The binder covers a surface of a plasmid stabilization system protein from Methanoregulaceae that comprises an N-terminal strand, the helices that follow it, and a strand and loop from later in the chain. Every structure here is computed, and every statement about binding is derived from those models rather than from measurement.

Target sequence: MTWTTLWSPHAIRNAKQIPRPVLFRIRDDLLALAREPDPRRSLKKIKGQSTGTVYSHRVGEYRVILDIGQDYFVILVIDLGHRKHICRDL

Starting minibinder, 64 residues: QDIDEMLKKAEGGKEEQIKEFEKNFRKQNGDDEEKLEKAKKKLKKLFKKKMISMEKFFDALENQ

Modelled complex:
């Protein structure tokens, strides 16, 4: 039983800047997350912007920003980048 | 490498992705057709915003 994971074009473009070993680790972590009954339990909540609450997942020096569509069981990767660049916007 | 070309390569197969989504949704949530149609509408909206499935993204990444 798995949640569906989608990536935004913005996050995909930023993935080019990520070392491949880290990017594949992020994939594996998201696959594991998608198997959980409630992925939000494994994530750090961040105060949302105009659309509500978003979540954060950390891999080494990198951070993945997620939106969780709980009513339709979708995990959205909306941003990805180095911690020092991504934290300042949120 | 050309990011725009990678994104175009990853974009295809929306109808197949919607069918797979429906299958997984029913496995997790049963046969509530009203919930399923609402969920499919939201998913189609995300595809209009050019959201790409993780499977499609990583397949495109590995085939460049």
């Amino acid at each position: 039983m798995t949640w569906t994971t989608l990536w935004s074009p913005h996050a995909i473009r930023n993935a080019k800047q990520i070392p491949r070993p880290v990017l594949f680790r992020i994939r594996d972590d998201l696959l594991a997350l998608a198997r959980e009954p409630d992925p939000r339990r494994s994530l750090k909540k961040i105060k949302g912007q105009s659309t509500g609450t978003v979540y954060s997942h950390r891999v080494g020096e990198y951070r993945v920003i997620l939106d969780i569509g709980q009513d339709y069981f979708v995990i959205l990767v909306i941003d990805l980048g180095h911690r020092k660049h991504i934290c300042r916007d949120l | 490498q050309d990011i725009d070309e990678m994104l175009k390569k990853a974009e295809g197969g929306k109808e197949e992705q919607i069918k797979e989504f429906e299958k997984n949704f029913r496995k997790q949530n049963g046969d509530d057709e009203e919930k399923l149609e609402k969920a499919k509408k939201k998913l189609k909206k995300l595809f209009k915003k050019k959201m790409i499935s993780m499977e499609k993204f990583f397949d495109a990444l590995e085939n460049q």

In the starting complex, binder I52 and M54 form backbone hydrogen bonds with target W7 and T5, respectively. Binder helix 4 lies across target W7 and the adjoining helices, helices 2 and 3 meet the region around target Y72 and F73, and helix 1 reaches target I12 and K16. Each candidate is compared with the parent sequence, meaning the best design up to that point.

Candidate 1, F to Y at position 57, ranks about the same as the parent sequence and is not kept. The ring still rests against target W7 and I12, although contact with target A15 is lost. The added hydroxyl appears to be tolerated without contributing anything.

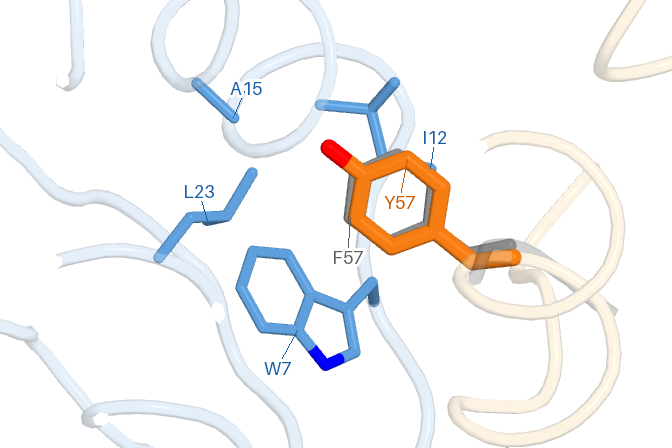
F to Y at position 57, with the old side chain gray, the new one orange, and target W7, I12, A15 and L23 blue. Dashes in these pictures mark polar contacts in a single prediction; the text counts only contacts that most of the models share.

Candidate 2 combines M to Q at position 54, F to E at position 58 and L to W at position 61. Predicted affinity falls sharply. Binder M54 and F58 cover target W7, L23, F24, L30 and L31 in the parent, whereas the candidate adopts another pose, near target R83. Polar side chains probably suit the original hydrophobic patch poorly, but no single substitution can be blamed.

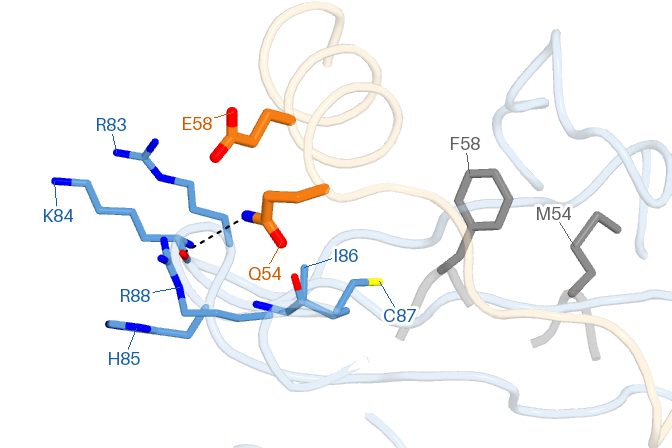
M to Q at position 54 and F to E at position 58, with target R83 to R88 and the parent overlaid on the candidate's pose.

Candidate 3, M to I at position 6, ranks better and becomes the parent sequence. Neither side chain at this helix 1 position makes a persistent contact with the target, so the contacts do not explain the gain.

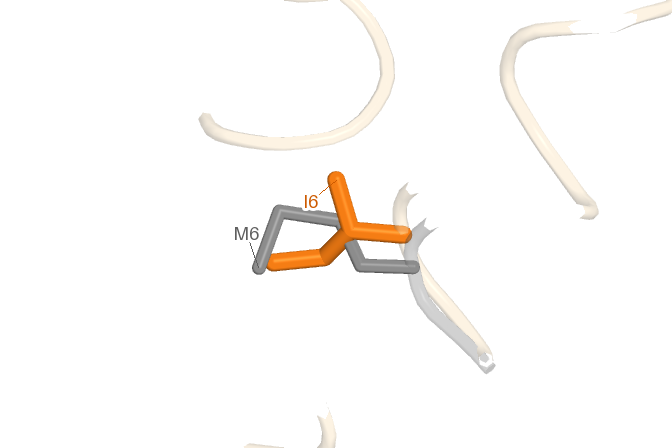
M to I at position 6, with no target residue near enough to draw.

In candidate 4, F to D at position 57 is predicted to weaken binding greatly. The binder changes pose, and the aspartate finds no consistent partner. A short, charged side chain is presumably costly to bury where the ring lay against target W7, I12 and A15.

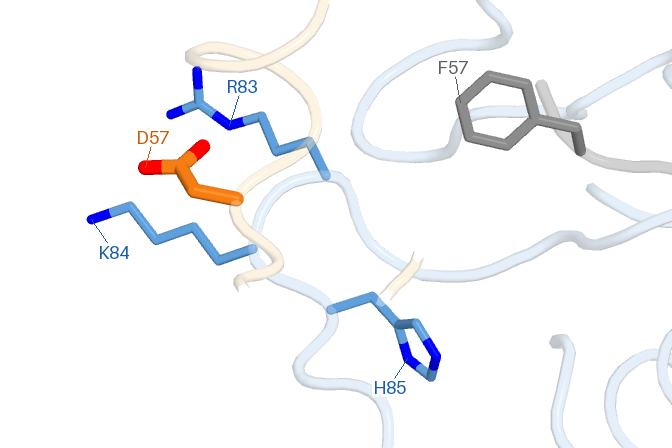
F to D at position 57, with target R83, K84 and H85 and the parent overlaid on the candidate's pose.

Candidate 5 carries M to L at position 54, and computed binding goes down. Leucine preserves the backbone hydrogen bond to target T5 and still meets target R27 and L31, but no longer reaches W7 or L30. Binder helix 1 also loses contacts. The branched side chain may fit this pocket less well than the longer, flexible methionine.

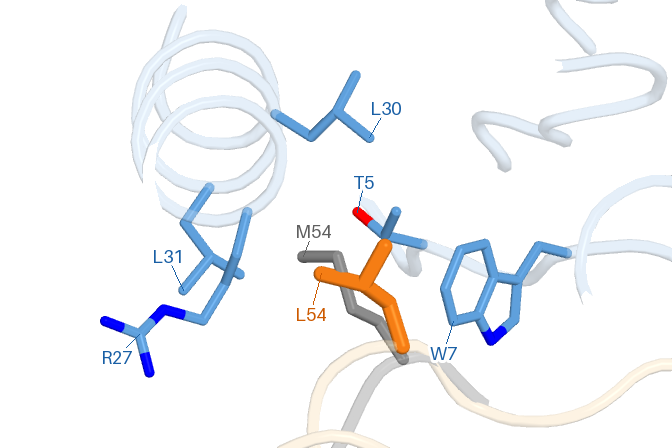
M to L at position 54, among target T5, W7, R27, L30 and L31.

With E to A at position 62, candidate 6 leaves predicted affinity essentially unchanged, and the parent sequence stands. Alanine gives up a salt bridge to target R27 and contact with target F24, which suggests that these interactions near the end of helix 4 contribute little.

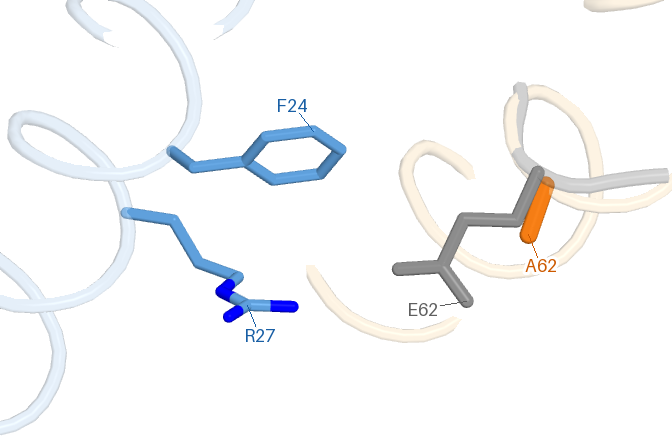
E to A at position 62, beside target F24 and R27.

Candidate 7 has K to Q at position 49, K to G at position 50 and M to H at position 54. It ranks level with the parent sequence and is not adopted. Binder positions 49 and 50 only graze the target before and after. Binder H54 retains the contacts of methionine and adds hydrogen bonds to target W7 and the backbone of target R27, while other contacts come and go elsewhere. Histidine seems to fit the pocket, though its own effect is not isolated.

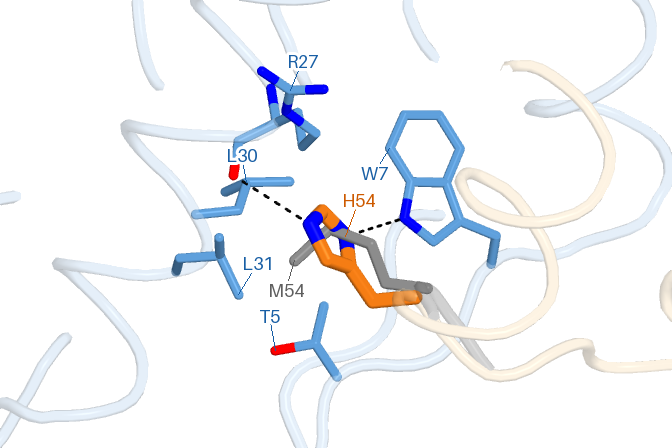
M to H at position 54, among target T5, W7, R27, L30 and L31.

Candidate 8 brings together A to L at position 39, I to V at position 52 and M to K at position 54, and ranks far worse. The binder can no longer be placed reliably, so new contacts cannot be assigned. A charge beside target L30 and L31 is a plausible cause, as is crowding of target Y72 by binder position 39.

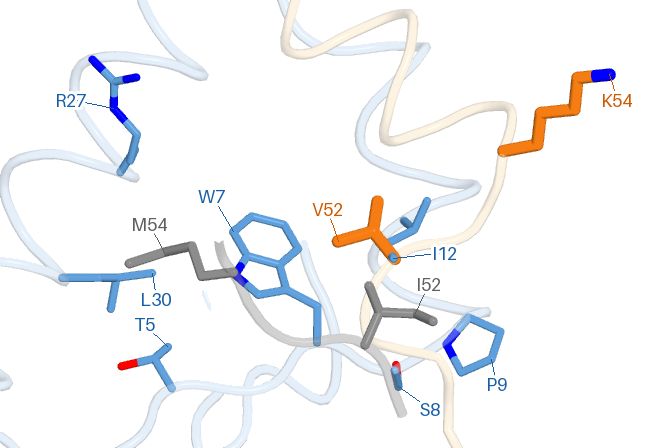
M to K at position 54 and I to V at position 52, overlaid on the parent's pose near target T5, W7, I12, R27 and L30.

For candidate 9, F to Q at position 57, computed binding goes down steeply. Contacts with target W7, I12 and A15 disappear, and in the altered pose glutamine merely brushes target T51. Since neutral glutamine behaves like aspartate, loss of hydrophobic surface is a likelier explanation than charge alone.

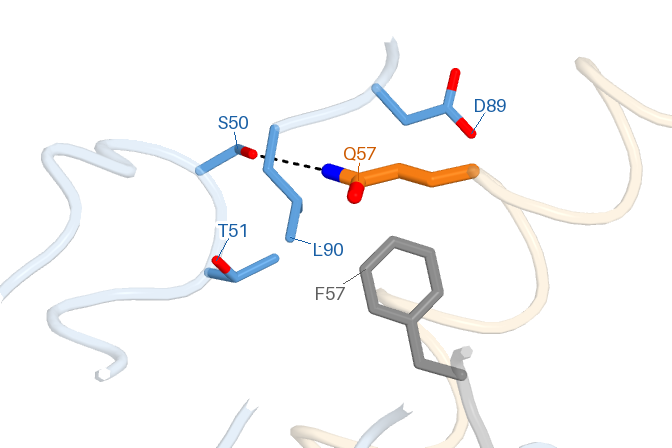
F to Q at position 57, with target S50, T51, D89 and L90 and the parent overlaid on the candidate's pose.

Candidate 10 contains F to V at position 25, S to F at position 53 and L to A at position 61. It ranks far worse, and its model yields no dependable arrangement of the chains. In the parent, binder F25 meets target F73, binder L61 meets target R20, and binder S53 skims the N-terminal strand. Either the smaller side chains or the added bulk in the loop could be responsible.

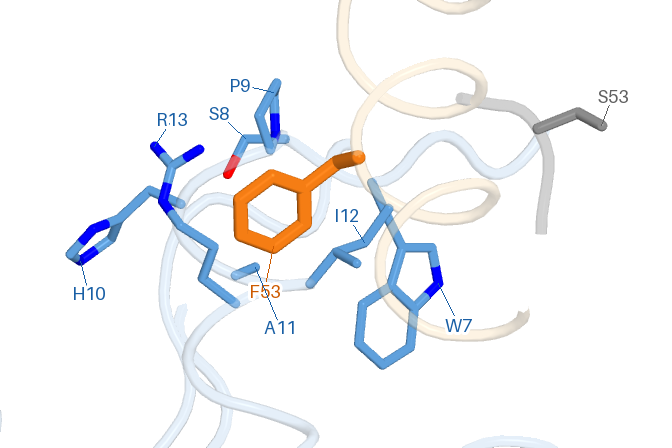
S to F at position 53, overlaid on the parent's pose near target W7 to R13.

Candidate 11 introduces F to K at position 25, and predicted affinity falls by a large margin. Lysine still touches target F73 and gains a hydrogen bond to its backbone, while binder N29 loses contact with that residue. The new bond apparently cannot compensate for replacing an aromatic ring with a charged chain.

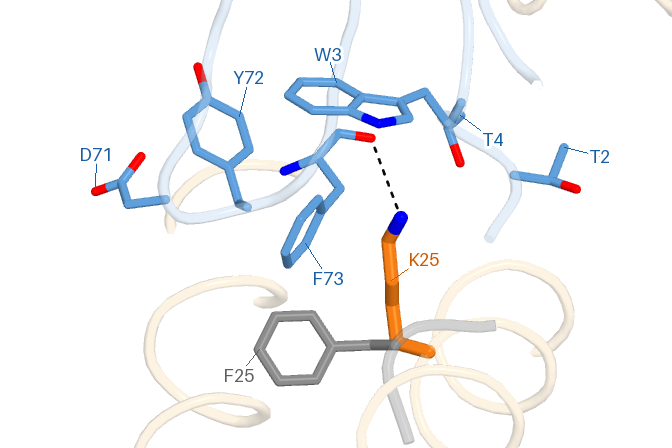
F to K at position 25, with target T2 to T4 and D71 to F73.

Candidate 12, with I to V at position 3, F to W at position 25 and L to K at position 61, ranks worse. Valine keeps the contacts with target I12, R13 and K16, and tryptophan reaches target Y72 as well as F73. Lysine touches target L23 but places a positive charge near target R20, and binder L7 loses target I12. Repulsion may contribute, although the effects cannot be separated.

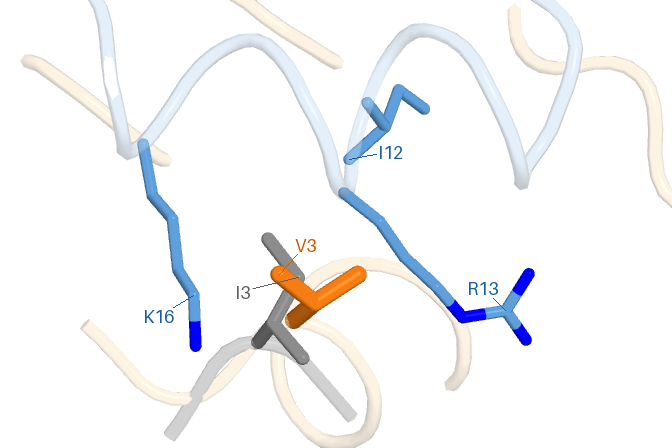
I to V at position 3, beside target I12, R13 and K16.

Candidate 13 combines Q to L at position 28, L to F at position 43 and F to L at position 57. Predicted affinity rises, and all three substitutions enter the parent sequence. Binder L28 trades a hydrogen bond to the backbone of target T2 for contact with target W3, while staying against M1 and F73. Binder F43 lies on target T4 and L6, where leucine scarcely reached L6, and binder L57 still covers target W7 and I12. Binder F21 and F25 also gain target V74 and Y72, respectively. Broader hydrophobic coverage of the strands probably explains the gain, which belongs to the set as a whole.

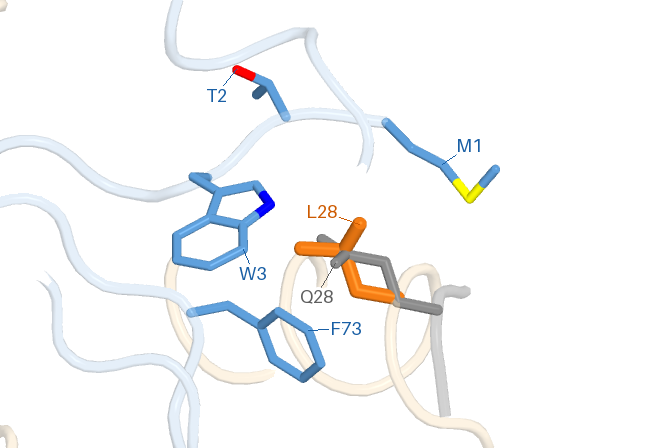
Q to L at position 28, with target M1, T2, W3 and F73.

In candidate 14, I to V at position 52 makes no appreciable difference to computed binding and is not retained. Valine keeps both the backbone hydrogen bond to target W7 and the contact with target I12, so the extra carbon of isoleucine appears dispensable.

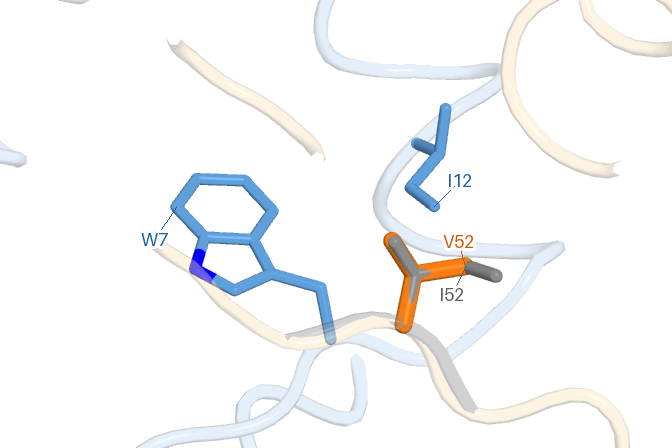
I to V at position 52, beside target W7 and I12.

Candidate 15, F to H at position 25, is predicted to weaken binding. Histidine meets target Y72 and F73 as phenylalanine does, though binder L7 loses target I12. Read alongside the lysine result, this suggests that the aromatic patch prefers a less polar partner.

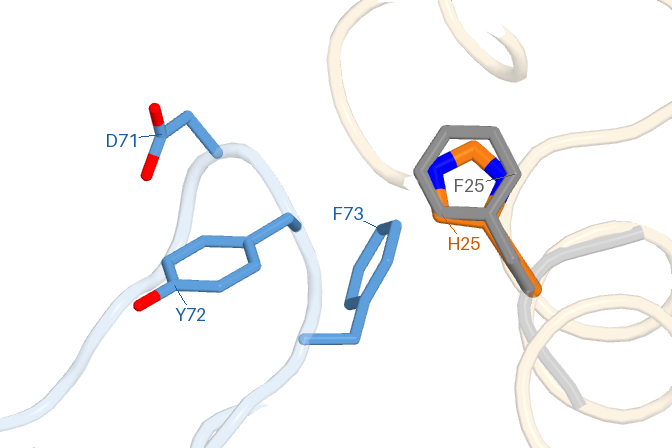
F to H at position 25, beside target D71, Y72 and F73.

Candidate 16 carries K to A at position 27 and ranks about the same, leaving the parent sequence in place. Alanine still touches target M1, so the long, charged side chain seems unnecessary. Binder M54 loses contact with target R27 at no evident cost.

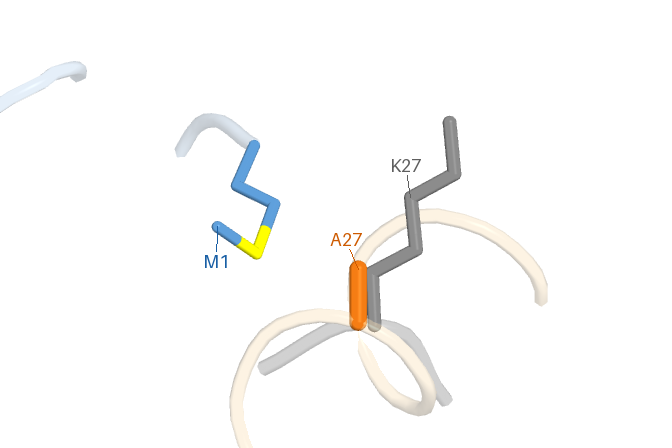
K to A at position 27, beside target M1.

Candidate 17 has F to H at position 25, M to H at position 54 and N to Q at position 63, and computed binding goes down. Binder H25 stays against target Y72 and F73, binder H54 again adds hydrogen bonds to target W7 and the R27 backbone, and position 63 has no lasting contact in either form. Position 25 is the likeliest cause, because that substitution also ranks worse alone.

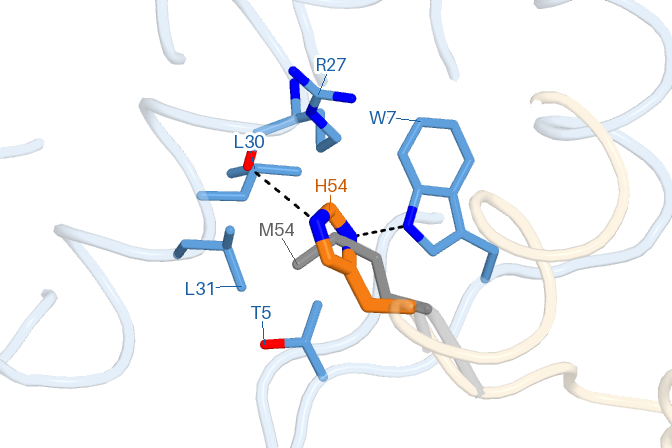
M to H at position 54, with target T5, W7, R27, L30 and L31.

The best design overall is candidate 13, which ranks better than the start and has a confidently predicted interface. It carries M to I at position 6, Q to L at position 28, L to F at position 43 and F to L at position 57.

Final sequence: QDIDEILKKAEGGKEEQIKEFEKNFRKLNGDDEEKLEKAKKKFKKLFKKKMISMEKLFDALENQ

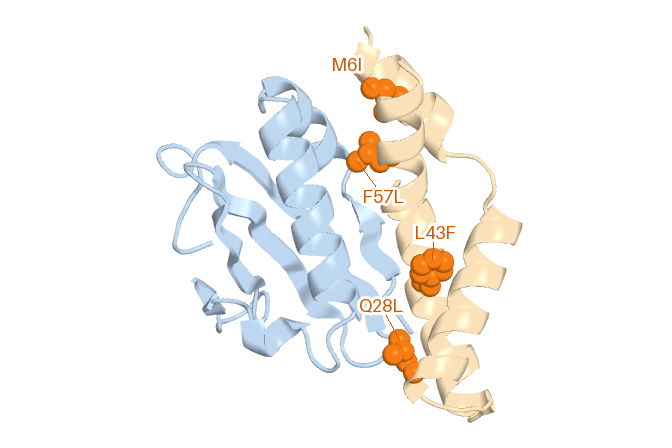
The final complex, with the target pale blue, the binder pale orange, and side chains that differ from the start as orange spheres.

The predictions favor a binder that pairs its backbone at positions 52 and 54 with target W7 and T5 and covers the hydrophobic surfaces on both sides of that strand. On the helical side, binder position 57 needs a sizeable, largely nonpolar side chain against target W7 and I12: F or Y serves, as does L in the best design. Position 54 favors a residue that reaches target W7 and L30, such as M or, on evidence from combined substitutions only, H. Binder F58 covers the neighboring patch but is never varied alone. On the other side, the models prefer F at position 25 against target Y72 and F73, with binder L28 and F43 extending the coverage as part of a favorable set. Smaller side chains are tolerated at binder positions 27, 52 and 62. The predictions argue against D or Q at position 57, K or H at position 25 and L at position 54, and, less certainly, against charges at positions 54 and 58 or a positive charge beside target R20.